# Designing a minibinder for a DED domain-containing protein from Didymodactylos carnosus

Target sequence: MANINFKLRALLLDIENQLSDSNITDLCFLLGDDVPRRVLDACKKDQSMREVWETLFSCRKITPDNVTYLIERFEQINRMDLAARLRQFCHIPFSSTVSTVPTRTPSSPARATTTNELFYQRNPPNSS

Starting binder: MMMMMMQRMQRMQERIENLEIIREMQQMMQQFMQQMQQDEQELRRMQQQGGGSGSRAERQKILRRTKRQRRLFQQFLRLFMRFLMQIL

Co-folded model of the target and the binder:
């Protein structure tokens, strides 16, 4: 429907508002195969993702039905929070991300498992 | 008769979706405004501290973020207005 396209565009504006300068630079590096270089250069110079989003819409890398392309890029730059928001928008079926916690906590704390959360080898610089 | 009921249900579903979009955009608007207020307070705090060498870089970072937030907020308002005009 036409209104779902407005929902996706509004979400992208809100996501862009939460991107750091380094997030934008890292995204531009990851998008190099699919977005023309002049668009990526303008994005980094202006700190605006607007033309990047429109390019991705035009080449159908993102649609209201499928934002998996963006989800993967946000995960690659360690913005799992933004990837989760995109998943909620598209209702994309997804197995639990790194959930190895088969937890049945009626009232006691859920510590029956020690997850291999050491998957995060990214240094935690500054929470964004 | 059945077709008329399905069309009525489809119109109701579209209205519900439009209301959801309005609510989401209103929440985003509040977040934009809250973030801009926080940045303004932080800049005011830094002015009271006198502006040492370490705080100059942090002040420039906040100023850049505020400029970008204003631009995004204007784009958000244009998108929201276009959506409202379309559902009228």
């Amino acid at each position: 429907m036409a209104n779902i396209n407005f929902k996706l565009r509004a979400l992208l504006l809100d996501i862009e508002n939460q991107l750091s300068d380094s997030n934008i630079t890292d995204l531009c590096f990851l998008l190099g195969d699919d977005v023309p270089r002049r668009v990526l250069d303008a994005c980094k110079k202006d700190q605006s993702m607007r033309e990047v989003w429109e390019t991705l819409f035009s080449c159908r890398k993102i649609t209201p039905d499928n934002v998996t392309y963006l989800i993967e890029r946000f995960e690659q730059i360690n913005r799992m929070d933004l990837a989760a928001r995109l998943r909620q928008f598209c209702h994309i079926p997804f197995s639990s991300t790194v959930s190895t916690v088969p937890t049945r906590t009626p009232s006691s704390p859920a510590r029956a498992t020690t997850t291999n959360e050491l998957f995060y080898q990214r240094n935690p610089p500054n929470s964004s | 008769m059945m077709m008329m009921m399905m069309q009525r249900m489809q119109r109701m579903q579209e209205r519900i979706e439009n209301l959801e979009i309005i609510r989401e955009m209103q929440q985003m608007m509040q977040q934009f405004m809250q973030q801009m207020q926080q940045d303004e307070q932080e800049l005011r705090r830094m002015q009271q501290q006198g502006g040492g060498s370490g705080s100059r870089a942090e002040r420039q970072k906040i100023l850049r973020r505020t400029k970008r937030q204003r631009r995004l907020f204007q784009q958000f308002l244009r998108l929201f207005m276009r959506f409202l005009m379309q559902i009228l």

All structures and outcomes here are computed predictions, and none has been checked in the lab.

## Q31N

Problem: Gln31, in the binder's first helix, only grazes target Asp14. What does shortening it with Q31N do?

Solution: The mutation is computed to be favorable and enters the parent sequence, the best design so far. Asn31 has no lasting target contact, while binder Met28 gains target Leu11, so the benefit may be indirect.

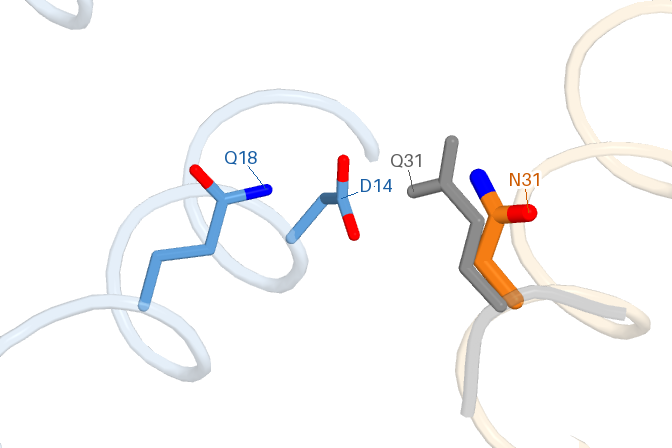
Q31N near target Asp14 and Gln18, with the old side chain gray, the new orange and target residues blue. Each close-up shows one of several predicted models, with close polar atoms joined by dashes; the discussion ignores those that don't recur across predictions.

## M28Y

Problem: Binder Met28 rests against target Ala10, Leu11 and Asp14. How does the aromatic M28Y compare?

Solution: It is predicted to boost binding and is kept. Tyr28 touches the same residues, perhaps covering them more fully. Binder Met25 also gains target Phe6, though other contacts lapse.

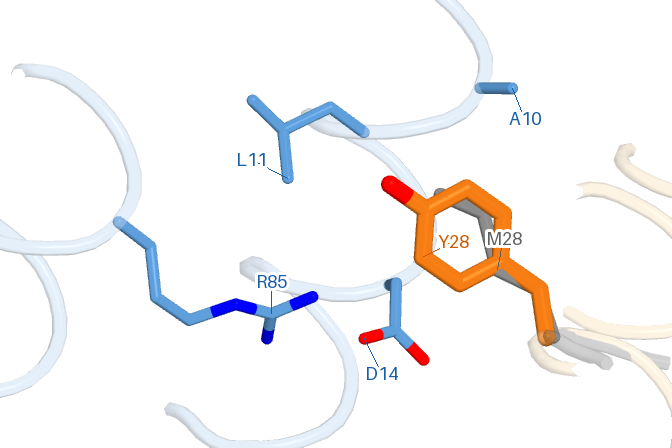
M28Y with target Ala10, Leu11 and Asp14.

## E24R + Y28E + Q69S + F83H

Problem: Binder Glu24 forms a salt bridge with target Lys7, Tyr28 covers target Ala10, Leu11 and Asp14, Gln69 brushes target Asn17, and Phe83 meets target Phe6. What if all four change?

Solution: This mutant is far less likely to bind, by the model, and is dropped. Ser69 and His83 make hydrogen bonds, but Arg24 and Glu28 lose contact. Both now approach like charges, target Lys7 and Asp14 respectively, which may repel them.

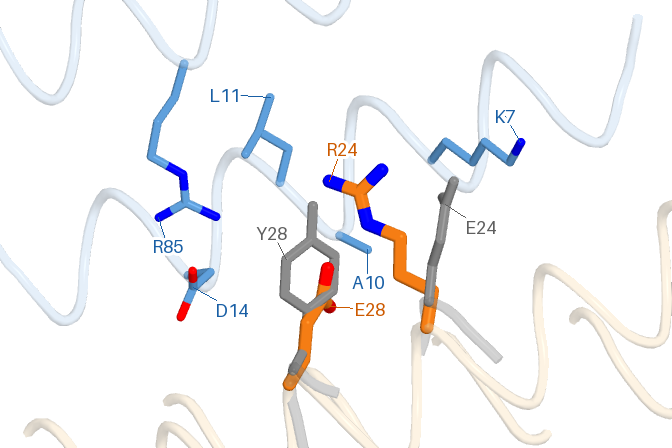
Y28E and E24R near target Lys7, Ala10, Leu11 and Asp14.

## Q30R

Problem: Binder Gln30 has no regular target partner. Does a positive charge here matter?

Solution: Predicted binding is essentially unchanged, and the parent sequence stays. Arg30 also lies clear of the target.

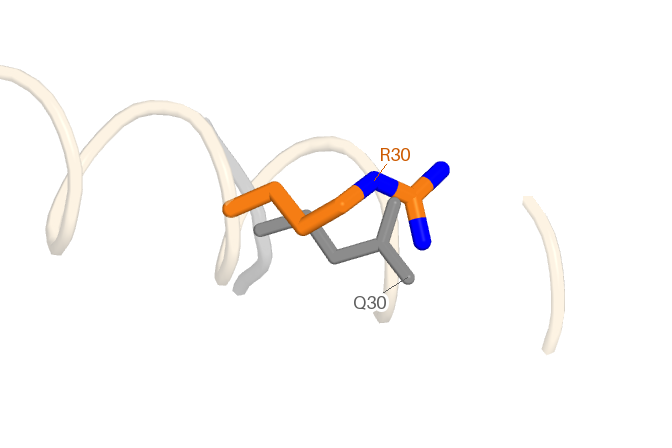
Q30R, with no target residue close enough to draw.

## Q86Y

Problem: Binder Gln86, late in the second helix, currently makes no stable contact. What does tyrosine do?

Solution: The mutation is computed to be neutral and is left out. Tyr86 touches target Phe6 and Met1, hydrogen-bonding to the latter's backbone, but contacts with a chain end may be worth little.

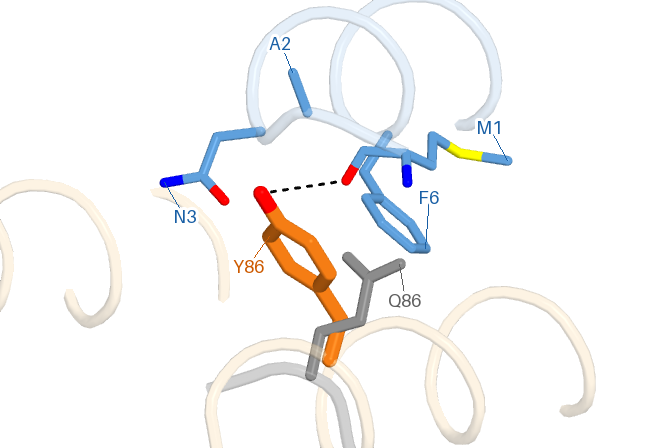
Q86Y with target Met1 and Phe6, the old binder overlaid on the new pose.

## E24W + Y28W + L72N + F83E

Problem: Binder Glu24 pairs with target Lys7, Tyr28 covers the patch around target Ala10, Leu72 lies against target Glu16 and Asn17, and Phe83 meets target Phe6. How do these replacements fare?

Solution: They are predicted to destabilize the complex severely and are discarded. Both tryptophans touch the target, but the binder shifts and its Asn18 loses a hydrogen bond to target Asn3. Added bulk and the newly polar positions 72 and 83 could each contribute.

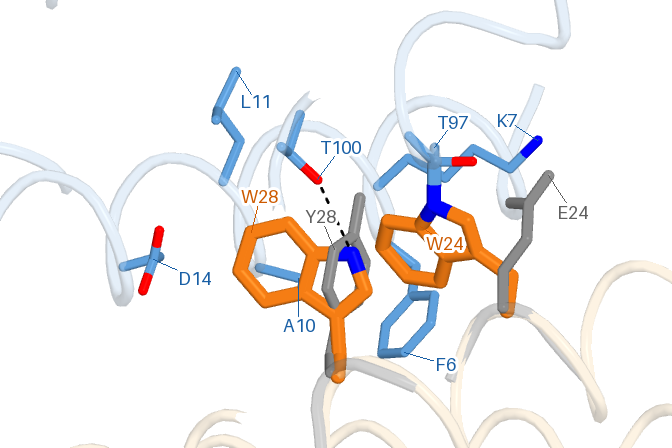
Y28W and E24W near target Phe6, Lys7, Ala10 and Asp14, the old binder overlaid on the new pose.

## L72Y

Problem: Binder Leu72 sits against target Glu16 and Asn17. What happens with tyrosine there?

Solution: Predicted binding diminishes sharply, so leucine stays. The model cannot place this mutant reliably; the ring may be too large for the site.

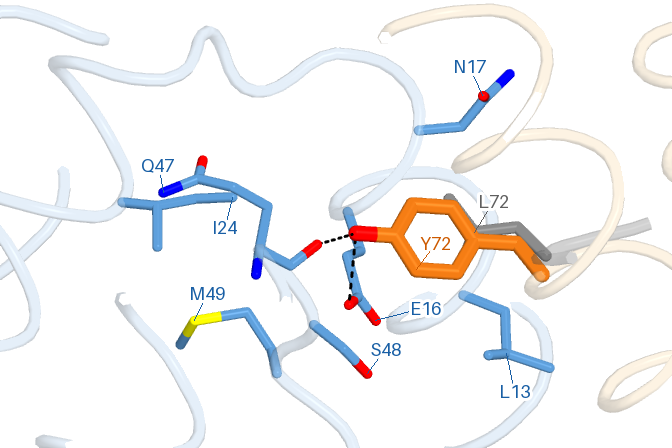
L72Y near target Leu13, Glu16 and Asn17.

## Q27R + Y28M + Q69R + F76L

Problem: Binder Gln27 has no partner, Tyr28 covers the patch around target Ala10, Gln69 skims target Asn17, and Phe76 touches target Leu13. What does this combination do?

Solution: It is predicted to stabilize the complex and becomes the parent sequence. Arg69 hydrogen-bonds to target Asn17, Leu76 spans target Ala10 and Leu13, and binder Arg68 gains a salt bridge with target Asp21. Arg27 stays free, and Met28 lets go of target Leu11. The second helix may sit better, though no single mutation can take the credit.

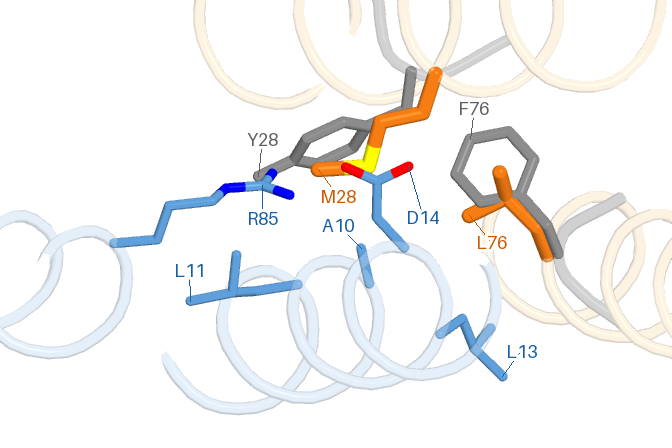
Y28M and F76L with target Ala10, Leu13 and Asp14.

## N18S + R69H + R71Q + L76F

Problem: Binder Asn18, Arg69 and Arg71 hydrogen-bond to target Asn3, Asn17 and the Asp46–Gln47 backbone respectively, while Leu76 spans target Ala10 and Leu13. How does changing them play out?

Solution: The set is computed to be unfavorable and is not kept. Those hydrogen bonds vanish, probably because the shorter side chains cannot reach, and Phe76 retains only target Ala10.

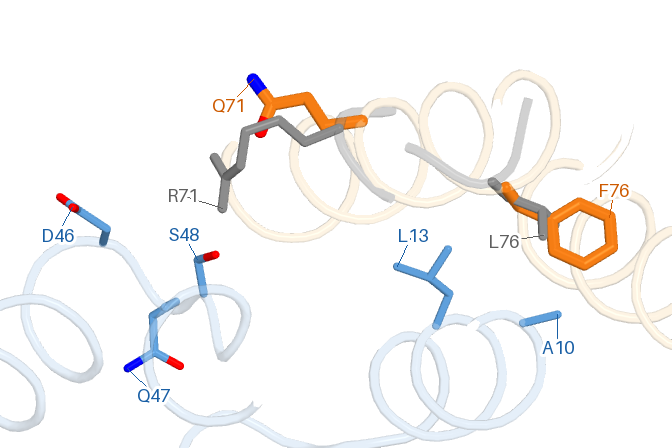
L76F and R71Q near target Ala10, Leu13, Asp46 and Gln47.

## E24D + Q30R + F32M + M33Q

Problem: Binder Phe32 leans on target Asp14 and Asn17, while Glu24, Gln30 and Met33 currently have no steady partners. What comes of mutating all four?

Solution: The mutant is more likely to bind, by the model, and takes over as the parent sequence. Met32 keeps only target Asn17, and the other three remain free. The contacts do not explain the gain.

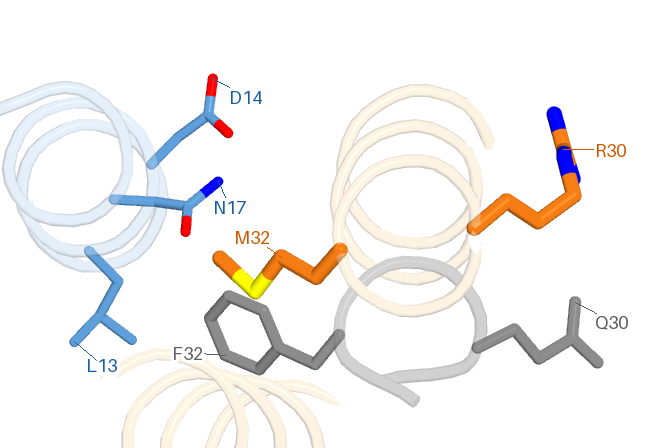
F32M and Q30R, with target Leu13, Asp14 and Asn17.

## F83D

Problem: Binder Phe83 nestles against target Asn3 and Phe6. What does aspartate do here?

Solution: It is computed to be strongly unfavorable and is rejected. Asp83 still touches target Phe6, but the binder shifts and its Gln86 loses that ring. A small, charged group is probably poor cover for an aromatic surface.

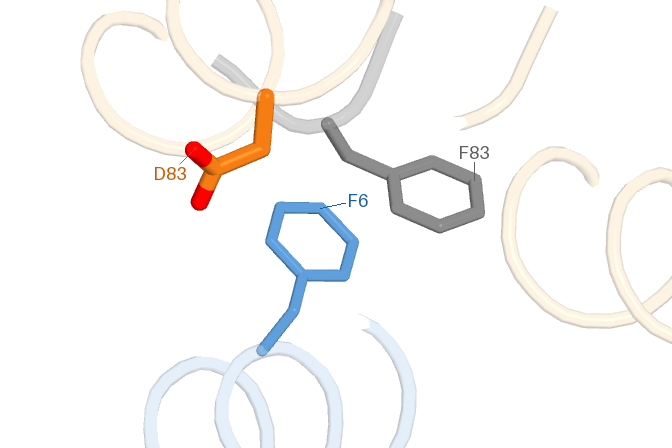
F83D beside target Phe6, the old binder overlaid on the new pose.

## M4P + M12Q + I21L + L88A

Problem: Binder Ile21 touches target Asn3 and Lys7; Met4, Met12 and Leu88 lie outside the interface. Do these mutations matter?

Solution: Predicted binding holds about level, so the parent sequence stands. The binder shifts, and Leu21 trades target Asn3 for Phe6, suggesting some tolerance for a similar hydrophobic residue.

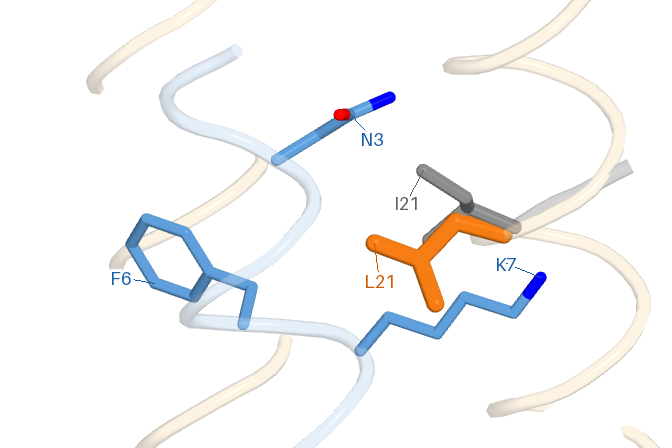
I21L with target Asn3, Phe6 and Lys7.

## R8A + I21L + R71L + L72Q

Problem: Binder Arg8 is free, and Ile21 touches target Asn3 and Lys7. Arg71 now bonds to target Glu16 and Ser48, while Leu72 contacts target Glu16 and Asn17. What follows from replacing them?

Solution: The mutations are predicted to diminish binding greatly and are dropped. Leu21 keeps target Lys7 and Gln72 keeps both neighbors, but Leu71 disengages. Losing the arginine's salt bridge and making position 72 polar are both plausible causes.

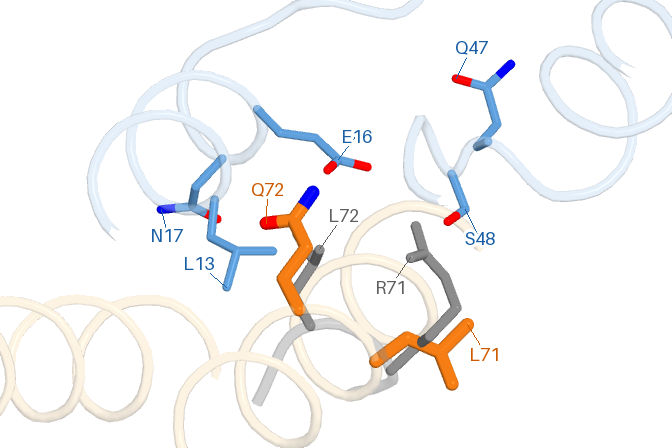
L72Q and R71L near target Glu16, Asn17 and Ser48.

## Q86Y

Problem: Binder Gln86 now hydrogen-bonds to target Asn3 and touches target Phe6. How does tyrosine fare in this setting?

Solution: The model predicts no appreciable change, and glutamine stays. Tyr86 contacts target Ala2 and Phe6, perhaps offsetting the lost hydrogen bond.

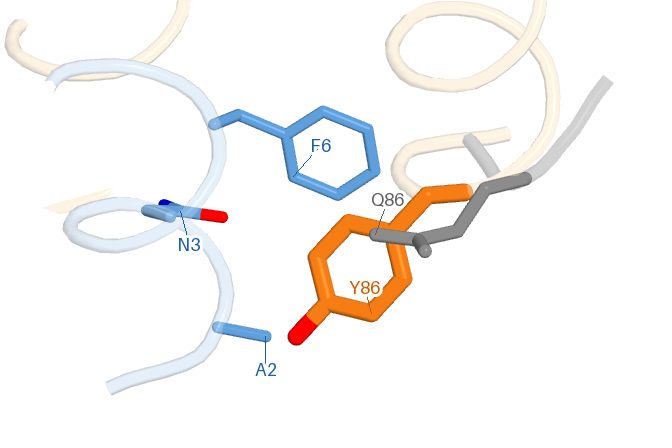
Q86Y with target Ala2, Asn3 and Phe6.

## R8Q + M9N + R68N + L79F

Problem: Binder Arg68 pairs with target Asp21 and hydrogen-bonds to the backbone of target Leu19. Leu79 sits on target Phe6, Arg9 and Ala10, while Arg8 and Met9 are free. What do these swaps do?

Solution: The complex is predicted to be much less stable, so none is kept. The binder shifts: Asn68 bonds to the target's Asp46–Gln47 backbone, and Phe79 leaves target Phe6 and Ala10 while gaining Leu13. The missing charge and the bulkier ring may both hurt.

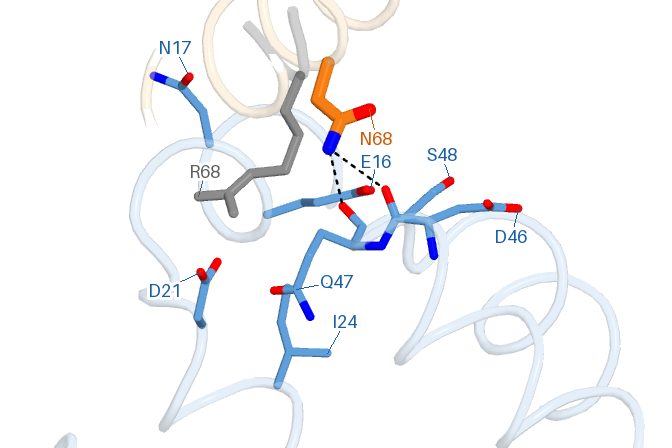
R68N near target Asp21, Asp46 and Gln47.

## A57R + I62T + L72V + F83Y

Problem: Binder Leu72 contacts target Glu16 and Asn17, and Phe83 contacts target Asn3 and Phe6; Ala57 and Ile62 have no partners. What is the effect of changing them?

Solution: This mutant is less likely to bind, by the model, and is set aside. Val72 trades target Asn17 for Leu13, Tyr83 loses target Asn3, and binder Arg69 loses its hydrogen bond. Even similar side chains may disturb the fit here.

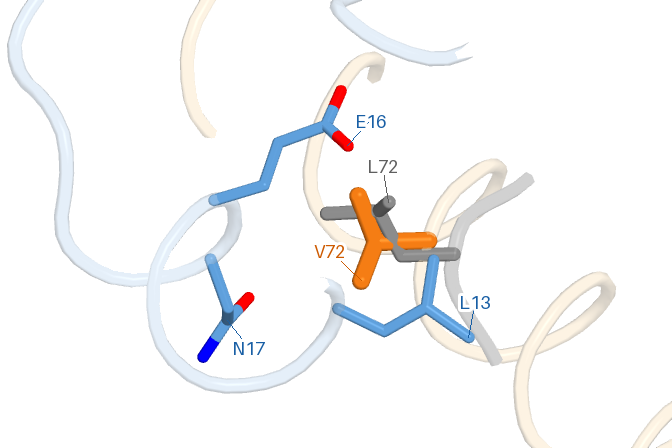
L72V with target Leu13, Glu16 and Asn17.

## I16Y + R68Y + R71K + L79M

Problem: Binder Arg68 and Arg71 form salt bridges with target Asp21 and Glu16 respectively, Leu79 sits on target Phe6, Arg9 and Ala10, and Ile16 is free. How does this set compare?

Solution: It is computed to be highly unfavorable, leaving the parent sequence in place. Tyr68 hydrogen-bonds to target Glu16 and Met79 adds target Leu13, but the binder shifts and both salt bridges disappear. Lys71 finds no partner, hinting that charge alone may not replace arginine's reach and hydrogen bonding.

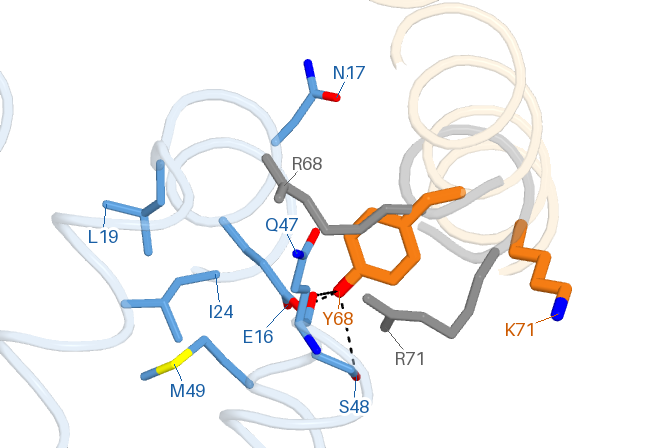
R68Y and R71K near target Glu16, Leu19, Gln47 and Ser48.

## The final design

The best design carries E24D + Q27R + Q30R + Q31N + F32M + M33Q + Q69R + F76L, with position 28 back at methionine. It is far more likely to bind than the start, by the model, and its interface is predicted with confidence.

Final binder: MMMMMMQRMQRMQERIENLEIIRDMQRMMRNMQQQMQQDEQELRRMQQQGGGSGSRAERQKILRRTKRRRRLFQQLLRLFMRFLMQIL

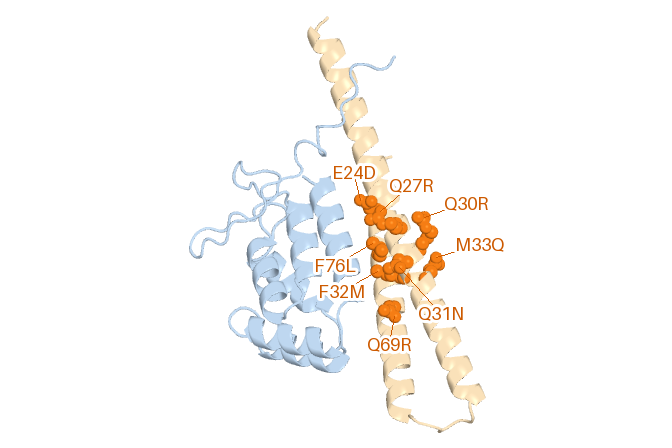
The final complex, target pale blue and binder pale orange, with side chains that differ from the start as orange spheres.

## What this target wants

The predictions favor hydrophobic cover along the target helix bearing Phe6, Ala10 and Leu13. Binder Ile21, Met25, Leu76, Leu79 and Phe83 supply it, with methionine or tyrosine at 28. Binder Leu72 fits beside target Glu16 and Asn17.

Around this core, the predictions favor polar partners: binder Arg64 and Arg68 for target Asp21, Arg71 for target Glu16 and Ser48, Arg69 and Gln35 for target Asn17, and Asn18 for target Asn3. Binder positions 30 and 86 appear tolerant.

The clearest things to avoid are tyrosine at binder position 72 and aspartate at 83, each predicted to be very costly alone. Every mutant replacing binder Arg68, Arg71 or Leu79 also fares worse, though always alongside other mutations, so keeping them is a more tentative lesson.